An arginine flanked by leucines marks one end of the site on this target, a helix-turn-helix motif from Bacteroidota. The binder is a helical minibinder of 86 residues.

Target sequence: MSTVTVQVIKTEADYQEALRRLRQLLNAPQDTPEGDEADVLTLLITAYEDKHVHIEPADPVEVIKLAMDQKDLKQADLAPYMGGRTRVSEVLNRKRGLTKSMIISLSKAFDIPVEALMPKV

Starting binder sequence: MSKFKRLMAGVSSRIAEKQEELREAESPEEREFIEQFIGLLAQVMYNPAIRERLKEKLDNATDEEVEEFLEDLRVKEFVLRKKLAR

Predicted starting complex, target first:
Amino acid sequence: MSTVTVQVIKTEADYQEALRRLRQLLNAPQDTPEGDEADVLTLLITAYEDKHVHIEPADPVEVIKLAMDQKDLKQADLAPYMGGRTRVSEVLNRKRGLTKSMIISLSKAFDIPVEALMPKV
Amino acid sequence: MSKFKRLMAGVSSRIAEKQEELREAESPEEREFIEQFIGLLAQVMYNPAIRERLKEKLDNATDEEVEEFLEDLRVKEFVLRKKLAR
């Protein structure tokens, strides 16, 4: 009979080991010792991430800028999908929001998931 | 192909799989989960701060460590599902 030692995740190495262990338990049935361990690891991992991962989600403007860099696009390349060059500049300078029409058009044209361009609820 | 580009290709492939699952999802709860997970994966691809952290990790990573990152996406999916079920 093995024992399970519960440890607070204090370091990046502890965190990586917790991830590795949880990876082994992803198929554990509910209401088993392995399923209970997976639930405990989930709580510990979540707590570490909340305390140590302080990266804000990128807003749609940051998404567009990175996509432009990755795909070697200029503002002129976006203009047909955003209602002209002036509108592109206004959106990228955060003077105007993305419309649903712009989100759909950019997503289709440049293969960006719409979820990356949608405001967070 | 660089390790970073291979990792991004893996994340992109995962997004495509989840987009297909989203088209087939029948419940609002499953749709919401899949949409949130696609959003998480999209942050890996399109958040500059996350991109910079990944480049730092990958500078000395082995091919096996790149594959572990891709496998850890399954762990992140599991964690997200548990968080939303609460």

At the start, the binder's fourth helix lies against that arginine, target Arg23, and its neighbors. The second helix and the loop after it meet target Glu56 to Gln70 and Ile112 to Ala116. Every structure and every change in binding here is computed, not measured. Each candidate is made from the reference, the best design so far, and compared with it. Mutations are always in the binder.

## Candidate 1

Does Ala49Ser + Arg74Tyr + Val75Tyr improve predicted binding, or is it a liability? It is a large liability, and no reliable complex emerges.

Binder Val75 rests against target Leu22 and Arg23, while Ala49 and Arg74 only graze the target. A tyrosine may be too bulky for the valine's place, but none of these mutations is tested alone.

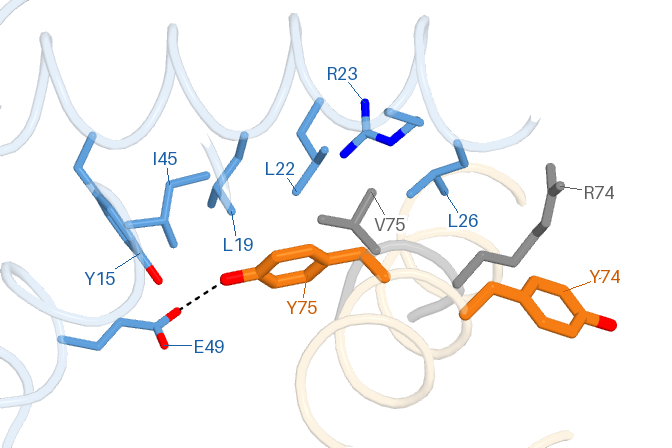
Val75Tyr and Arg74Tyr near target Leu19, Leu22, Arg23 and Leu26, with old side chains gray, new ones orange and target residues blue. Throughout, dashed lines are the polar contacts of just the one model drawn; the text goes by what most predictions agree on, which may be fewer bonds.

## Candidate 2

Can Gln43Arg be regarded as beneficial for engaging the target? No, it is predicted to be detrimental.

Binder Gln43 lies against target Pro57 and hydrogen-bonds to the backbone of Ala58. Arginine gives up these contacts and brings its positive charge near target Lys120. The lost bond and the repulsion probably both count.

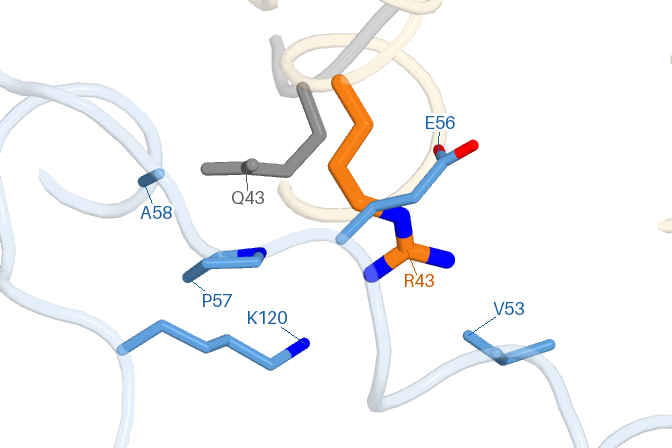
Gln43Arg with target Pro57, Ala58 and Lys120.

## Candidate 3

After Ile38Tyr, does predicted binding go down? Yes, it goes down sharply.

Binder Ile38, in the second helix, sits against target Glu115. With tyrosine there, the binder cannot be placed with confidence. The long ring may not fit, though there are no new contacts to confirm this.

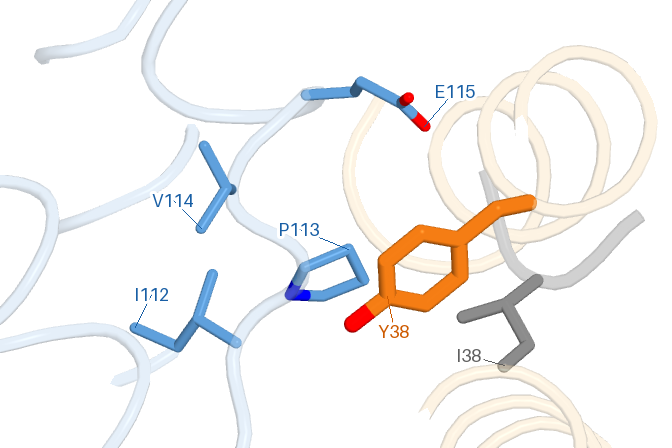
Ile38Tyr beside target Pro113 and Glu115.

## Candidate 4

Does Arg53Gly help or harm predicted binding? Neither, really.

Position 53, in the binder's third helix, has no lasting contact with the target as either arginine or glycine, which probably explains the tolerance. The starting design remains the reference.

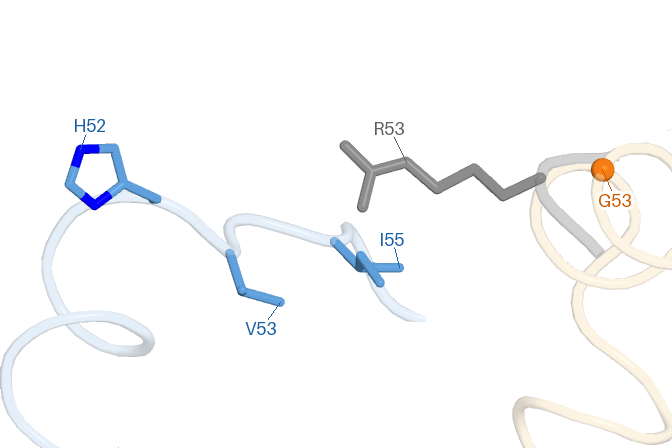
Arg53Gly with target His52, Val53 and Ile55.

## Candidate 5

If Leu22Asn + Glu68Trp + Val79Tyr were made, would binding suffer? Yes, it is predicted to suffer.

Binder Tyr79 keeps the valine's contact with target Thr42, reaches Ile45 and hydrogen-bonds to Glu49. However, binder Lys76 loses its bond to target Tyr15, and binder Lys82 and Lys83 stop packing against target Thr42 and Thr46. The new Asn22 and Trp68 make little or no contact. The ring may gain its contacts at its neighbors' expense, although the cause is not isolated.

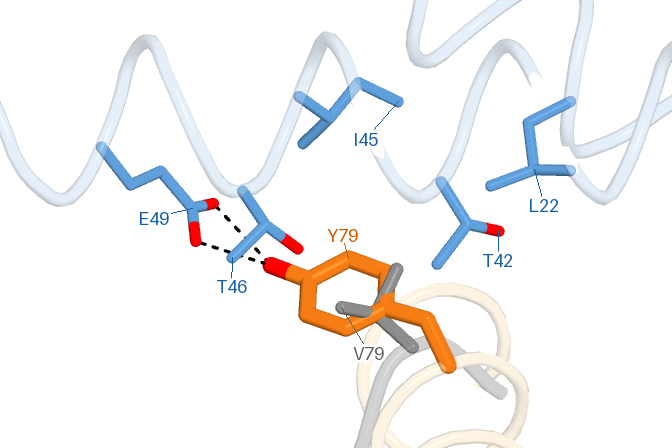
Val79Tyr with target Thr42, Ile45, Thr46 and Glu49.

## Candidate 6

Does Met45Thr + Glu71Phe + Arg86Tyr improve binding, or is it a liability? It is a predicted liability.

Binder Phe71 settles against target Arg23 and Leu26, and the terminal Tyr86 finds target Leu43. Meanwhile, the backbone hydrogen bond from binder position 45 to target Gln70 disappears, as does the bond from binder Gln43 to target Ala58. The added packing apparently fails to make up for these losses.

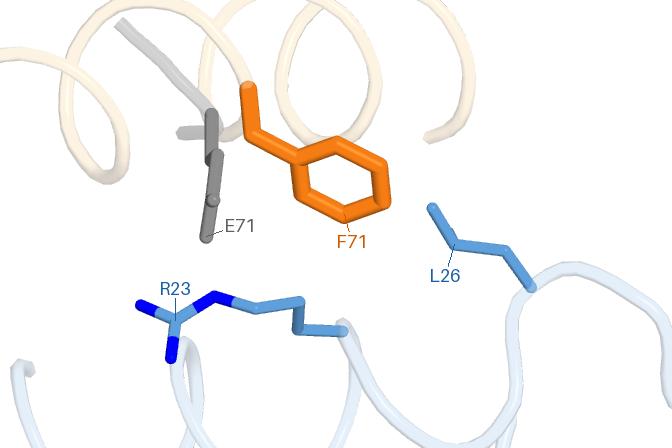
Glu71Phe beside target Arg23 and Leu26.

## Candidate 7

Can Asp72Asn be regarded as beneficial? Yes, it is predicted to be beneficial, and this candidate becomes the reference.

Binder Asp72, in the fourth helix, forms a salt bridge with target Arg23. Asparagine, similar in size but neutral, hydrogen-bonds to that arginine, and binder Glu68, a helical turn away, takes over the salt bridge. The arginine may be better served by an acid and an amide than by competing acids.

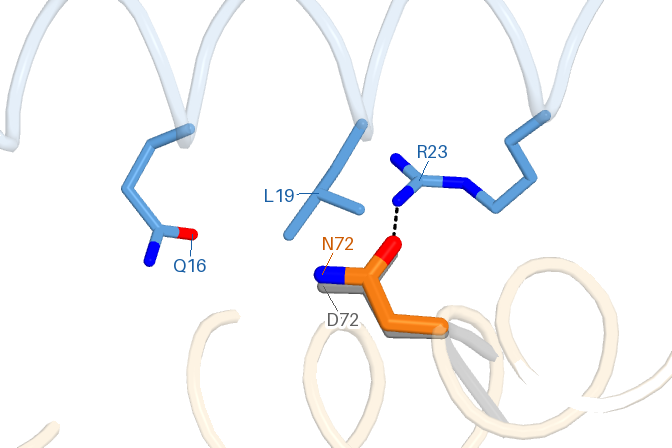
Asp72Asn with target Gln16, Leu19 and Arg23.

## Candidate 8

After Tyr46Phe, does predicted binding go down? No, it stays about level, and the reference keeps its tyrosine.

Binder Tyr46 lies among target Val63, Ala67, Ile112 and Pro113, a nonpolar patch. Phenylalanine lacks the hydroxyl and loses only the Ala67 contact, which suggests that the ring does most of the work.

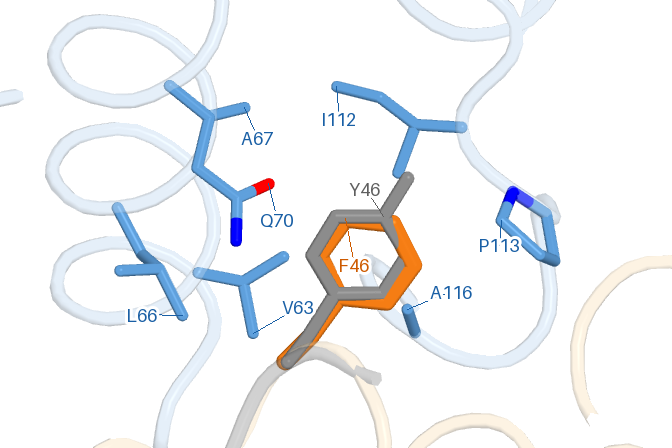
Tyr46Phe among target Val63, Ala67, Ile112 and Pro113.

## Candidate 9

Does Asn47Asp help or harm predicted binding? It harms it greatly, leaving no dependable model of the complex.

Binder Asn47, in the loop after the second helix, hydrogen-bonds to the backbone of target Glu56 and touches Ala58. Aspartate has nearly the same shape, but its side chain cannot donate a hydrogen bond and would put a negative charge near that glutamate. Either could explain the drop.

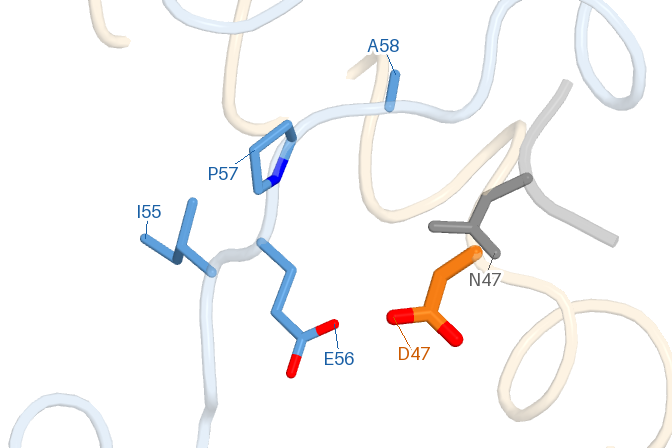
Asn47Asp beside target Glu56, Pro57 and Ala58.

## Candidate 10

If Asn72Ser were made, would binding suffer? Yes, the prediction is that it would.

Binder Asn72 hydrogen-bonds to target Arg23, whereas serine holds no consistent contact. Both aspartate and asparagine reach the arginine, so serine is probably too short.

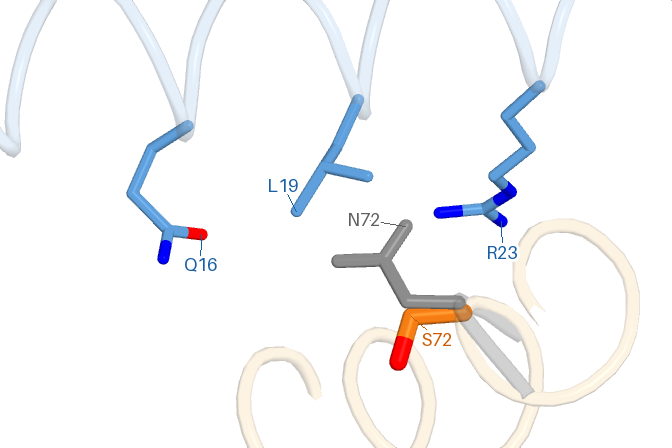
Asn72Ser with target Leu19 and Arg23.

## Candidate 11

Does Asn47Tyr improve predicted binding, or is it a liability? It is a severe liability, and the binder's position becomes uncertain.

Tyrosine replaces the compact amide that bonds to the backbone of target Glu56. Its hydroxyl can donate a hydrogen bond, but lies much farther out, and the ring may crowd the target's loop.

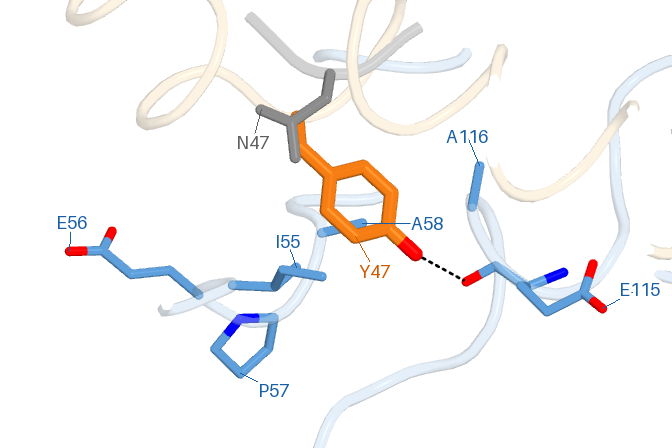
Asn47Tyr near target Ile55, Glu56, Pro57 and Ala58.

## Candidate 12

Can Gln43Lys + Val44Ala + Asn47Ser be regarded as beneficial? No, it is predicted to be highly detrimental.

Binder Lys43 and Ser47 only brush the target's loop, and the bonds to the backbone of target Ala58 and Glu56 are gone. Binder Ile15 also leaves target Pro113, while position 44 has no regular contact before or after. Losing the amides is the likely cause, though their shares cannot be separated.

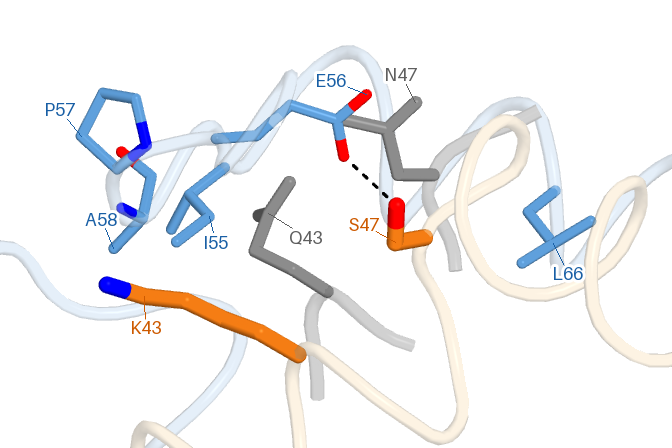
Asn47Ser and Gln43Lys beside target Glu56, Pro57 and Ala58.

## Candidate 13

After Tyr46Thr, does predicted binding go down? Yes, steeply, and no convincing complex forms.

Threonine is small and polar, and probably cannot span the patch around target Val63, Ile112 and Pro113. Since phenylalanine is tolerated, the loss points to the missing ring.

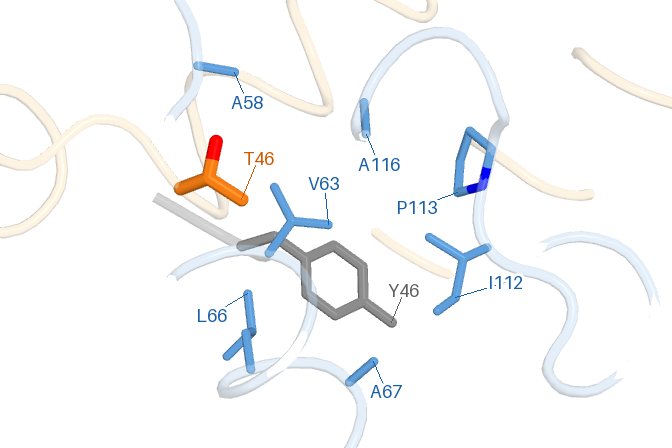
Tyr46Thr among target Val63, Ala67, Ile112 and Pro113.

## Candidate 14

Does Leu22Lys + Arg51Gln + Glu68Asp help or harm predicted binding? It helps, and all three mutations enter the reference.

In the binder's first helix, Leu22 only skims target Glu115, whereas Lys22 forms a salt bridge with it. Binder Gln51 keeps the arginine's contact with target Leu66. Binder Asp68 retains the salt bridge to target Arg23 and adds a backbone hydrogen bond to it, and binder Tyr46 gains contact with target Gln70. The new polar pairings plausibly contribute, but the credit belongs to the set.

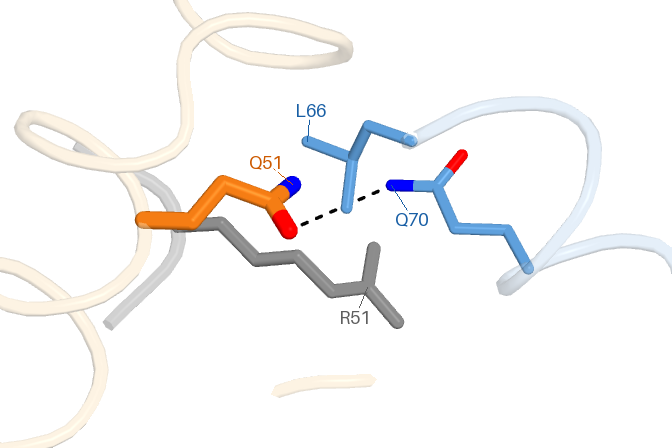
Arg51Gln with target Leu66 and Gln70.

## Candidate 15

If Met45Lys + Asn47Val + Asn72Asp were made, would binding suffer? Yes, it is predicted to suffer badly.

Binder Val47 touches target Ala58 but cannot reproduce the bond to Glu56. Binder Lys45 loses the backbone bond to target Gln70, and binder Gln43 lets go of target Pro57 and Ala58. Binder Asp72 returns to a salt bridge with target Arg23, undoing an earlier gain and giving up contact with Leu19. Any of the mutations could contribute.

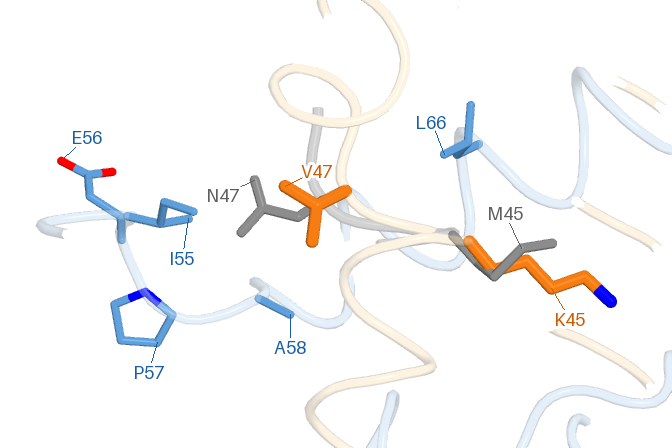
Asn47Val and Met45Lys with target Glu56, Ala58 and Leu66.

## Candidate 16

Does Asn47Val alone improve binding, or is it a liability? It is a large predicted liability even by itself.

The nonpolar valine makes no stable contact where asparagine bonds to target Glu56. Binder Gln43 shifts from target Pro57 and Ala58 to Ile55 and the Glu56 backbone, and binder Met45 loses its bond to target Gln70. Asn47 thus seems to hold its neighbors in register, which would fit the poor showing of every replacement tried.

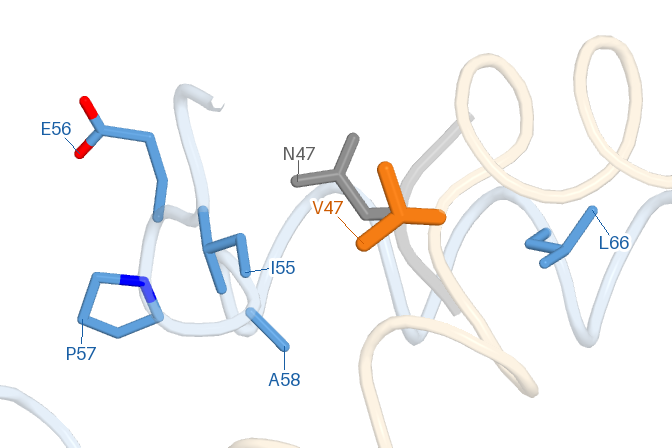
Asn47Val beside target Ile55, Glu56, Pro57 and Ala58.

## Candidate 17

Can Gln19Asn + Ile38Val + Ala42Arg be regarded as beneficial? No, the predicted effect is strongly detrimental.

Binder Arg42 leaves the alanine's contact with target Ala116, lies against Pro113, and forms a salt bridge and a hydrogen bond with Asp111. Yet the shortened Asn19 and Val38 fall out of contact, binder Ile15 leaves target Pro113, and binder Lys22 loses its salt bridge to target Glu115. The arginine may wedge the surfaces apart, or the valine may be too short; this candidate cannot tell which.

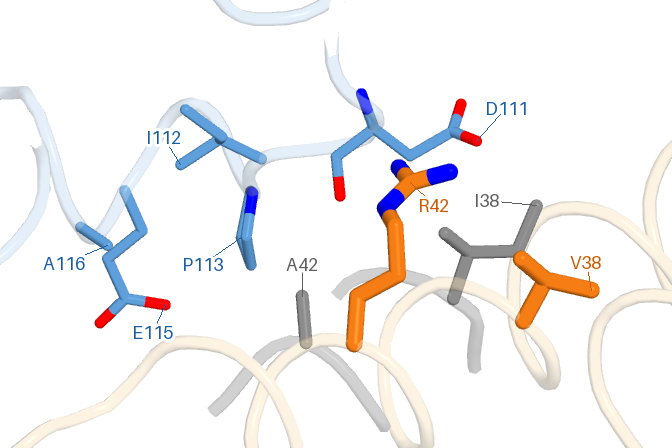
Ala42Arg and Ile38Val with target Asp111, Pro113, Glu115 and Ala116.

## Candidate 18

After Ala49Ile, does predicted binding go down? No, it stays roughly level, and the reference keeps its alanine.

At the start of the binder's third helix, isoleucine turns a glancing touch on target Ile55 into real packing. The contacts do not explain why this brings no gain.

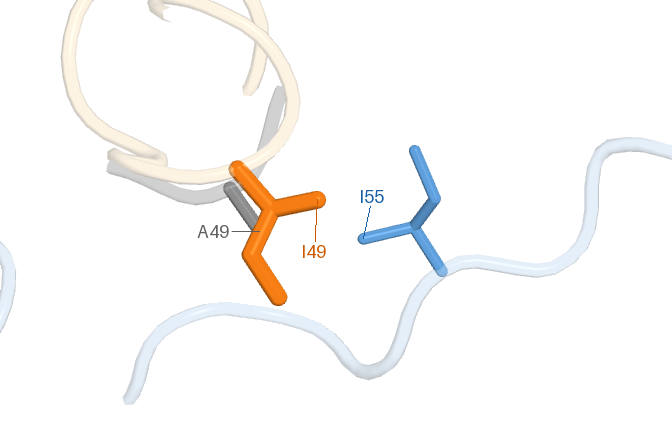
Ala49Ile beside target Ile55.

## Candidate 19

Does Gly39Phe help or harm predicted binding? It helps, and the mutation is kept.

Binder Gly39, in the second helix, has no side chain and scarcely meets target Glu115. Phenylalanine lies against target Pro57, Glu115 and Lys120. Binder Asp68 also gains a salt bridge to target Arg20, while binder Ala42 loses contact with target Ala116. The ring probably fills vacant space, since proline and the carbon stems of charged side chains offer nonpolar surface.

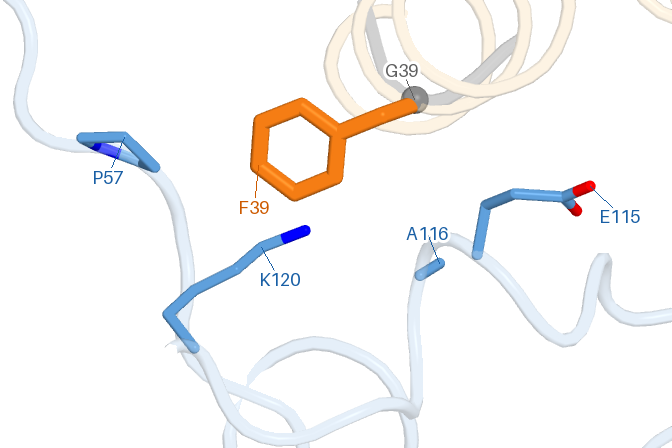
Gly39Phe with target Pro57, Glu115 and Lys120.

## What the predictions favor

The best design carries Leu22Lys + Gly39Phe + Arg51Gln + Glu68Asp + Asn72Asn's amide in place of the original Asp72. It is predicted to bind far better than the start, with a confidently modelled interface.

Final binder sequence: MSKFKRLMAGVSSRIAEKQEEKREAESPEEREFIEQFIFLLAQVMYNPAIQERLKEKLDNATDEEVEDFLENLRVKEFVLRKKLAR

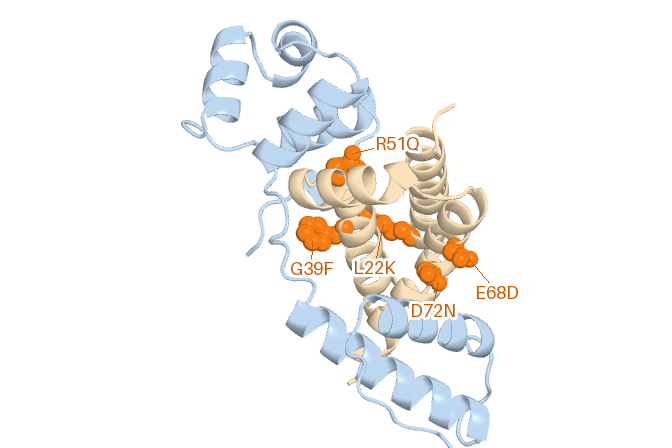
The whole final complex, with the target pale blue, the binder pale orange and the side chains that differ from the start as orange spheres.

Along the target's loop from Glu56 to Ala58, the predictions favor neutral amides that bond to the backbone: binder Asn47 above all, and Gln43. They favor aromatic rings at binder position 46, over target Val63 and Ile112, and at position 39, between target Pro57, Glu115 and Lys120. Beside target Pro113 and Glu115, they favor keeping binder Ile38, and Lys22 supplies a complementary charge as part of a beneficial set.

At target Arg23, the preferred arrangement is asparagine at binder position 72 with an acid at 68. Binder Val75 and Val79 and the nearby lysines complete the fourth helix's contacts, and are changed or displaced only in poorer candidates.

The predictions argue against replacing binder Asn47, removing the ring at 46, or putting a positive charge at 43, tyrosine at 38 or serine at 72. They also warn against buying new contacts at the cost of the hydrogen bonds already in place.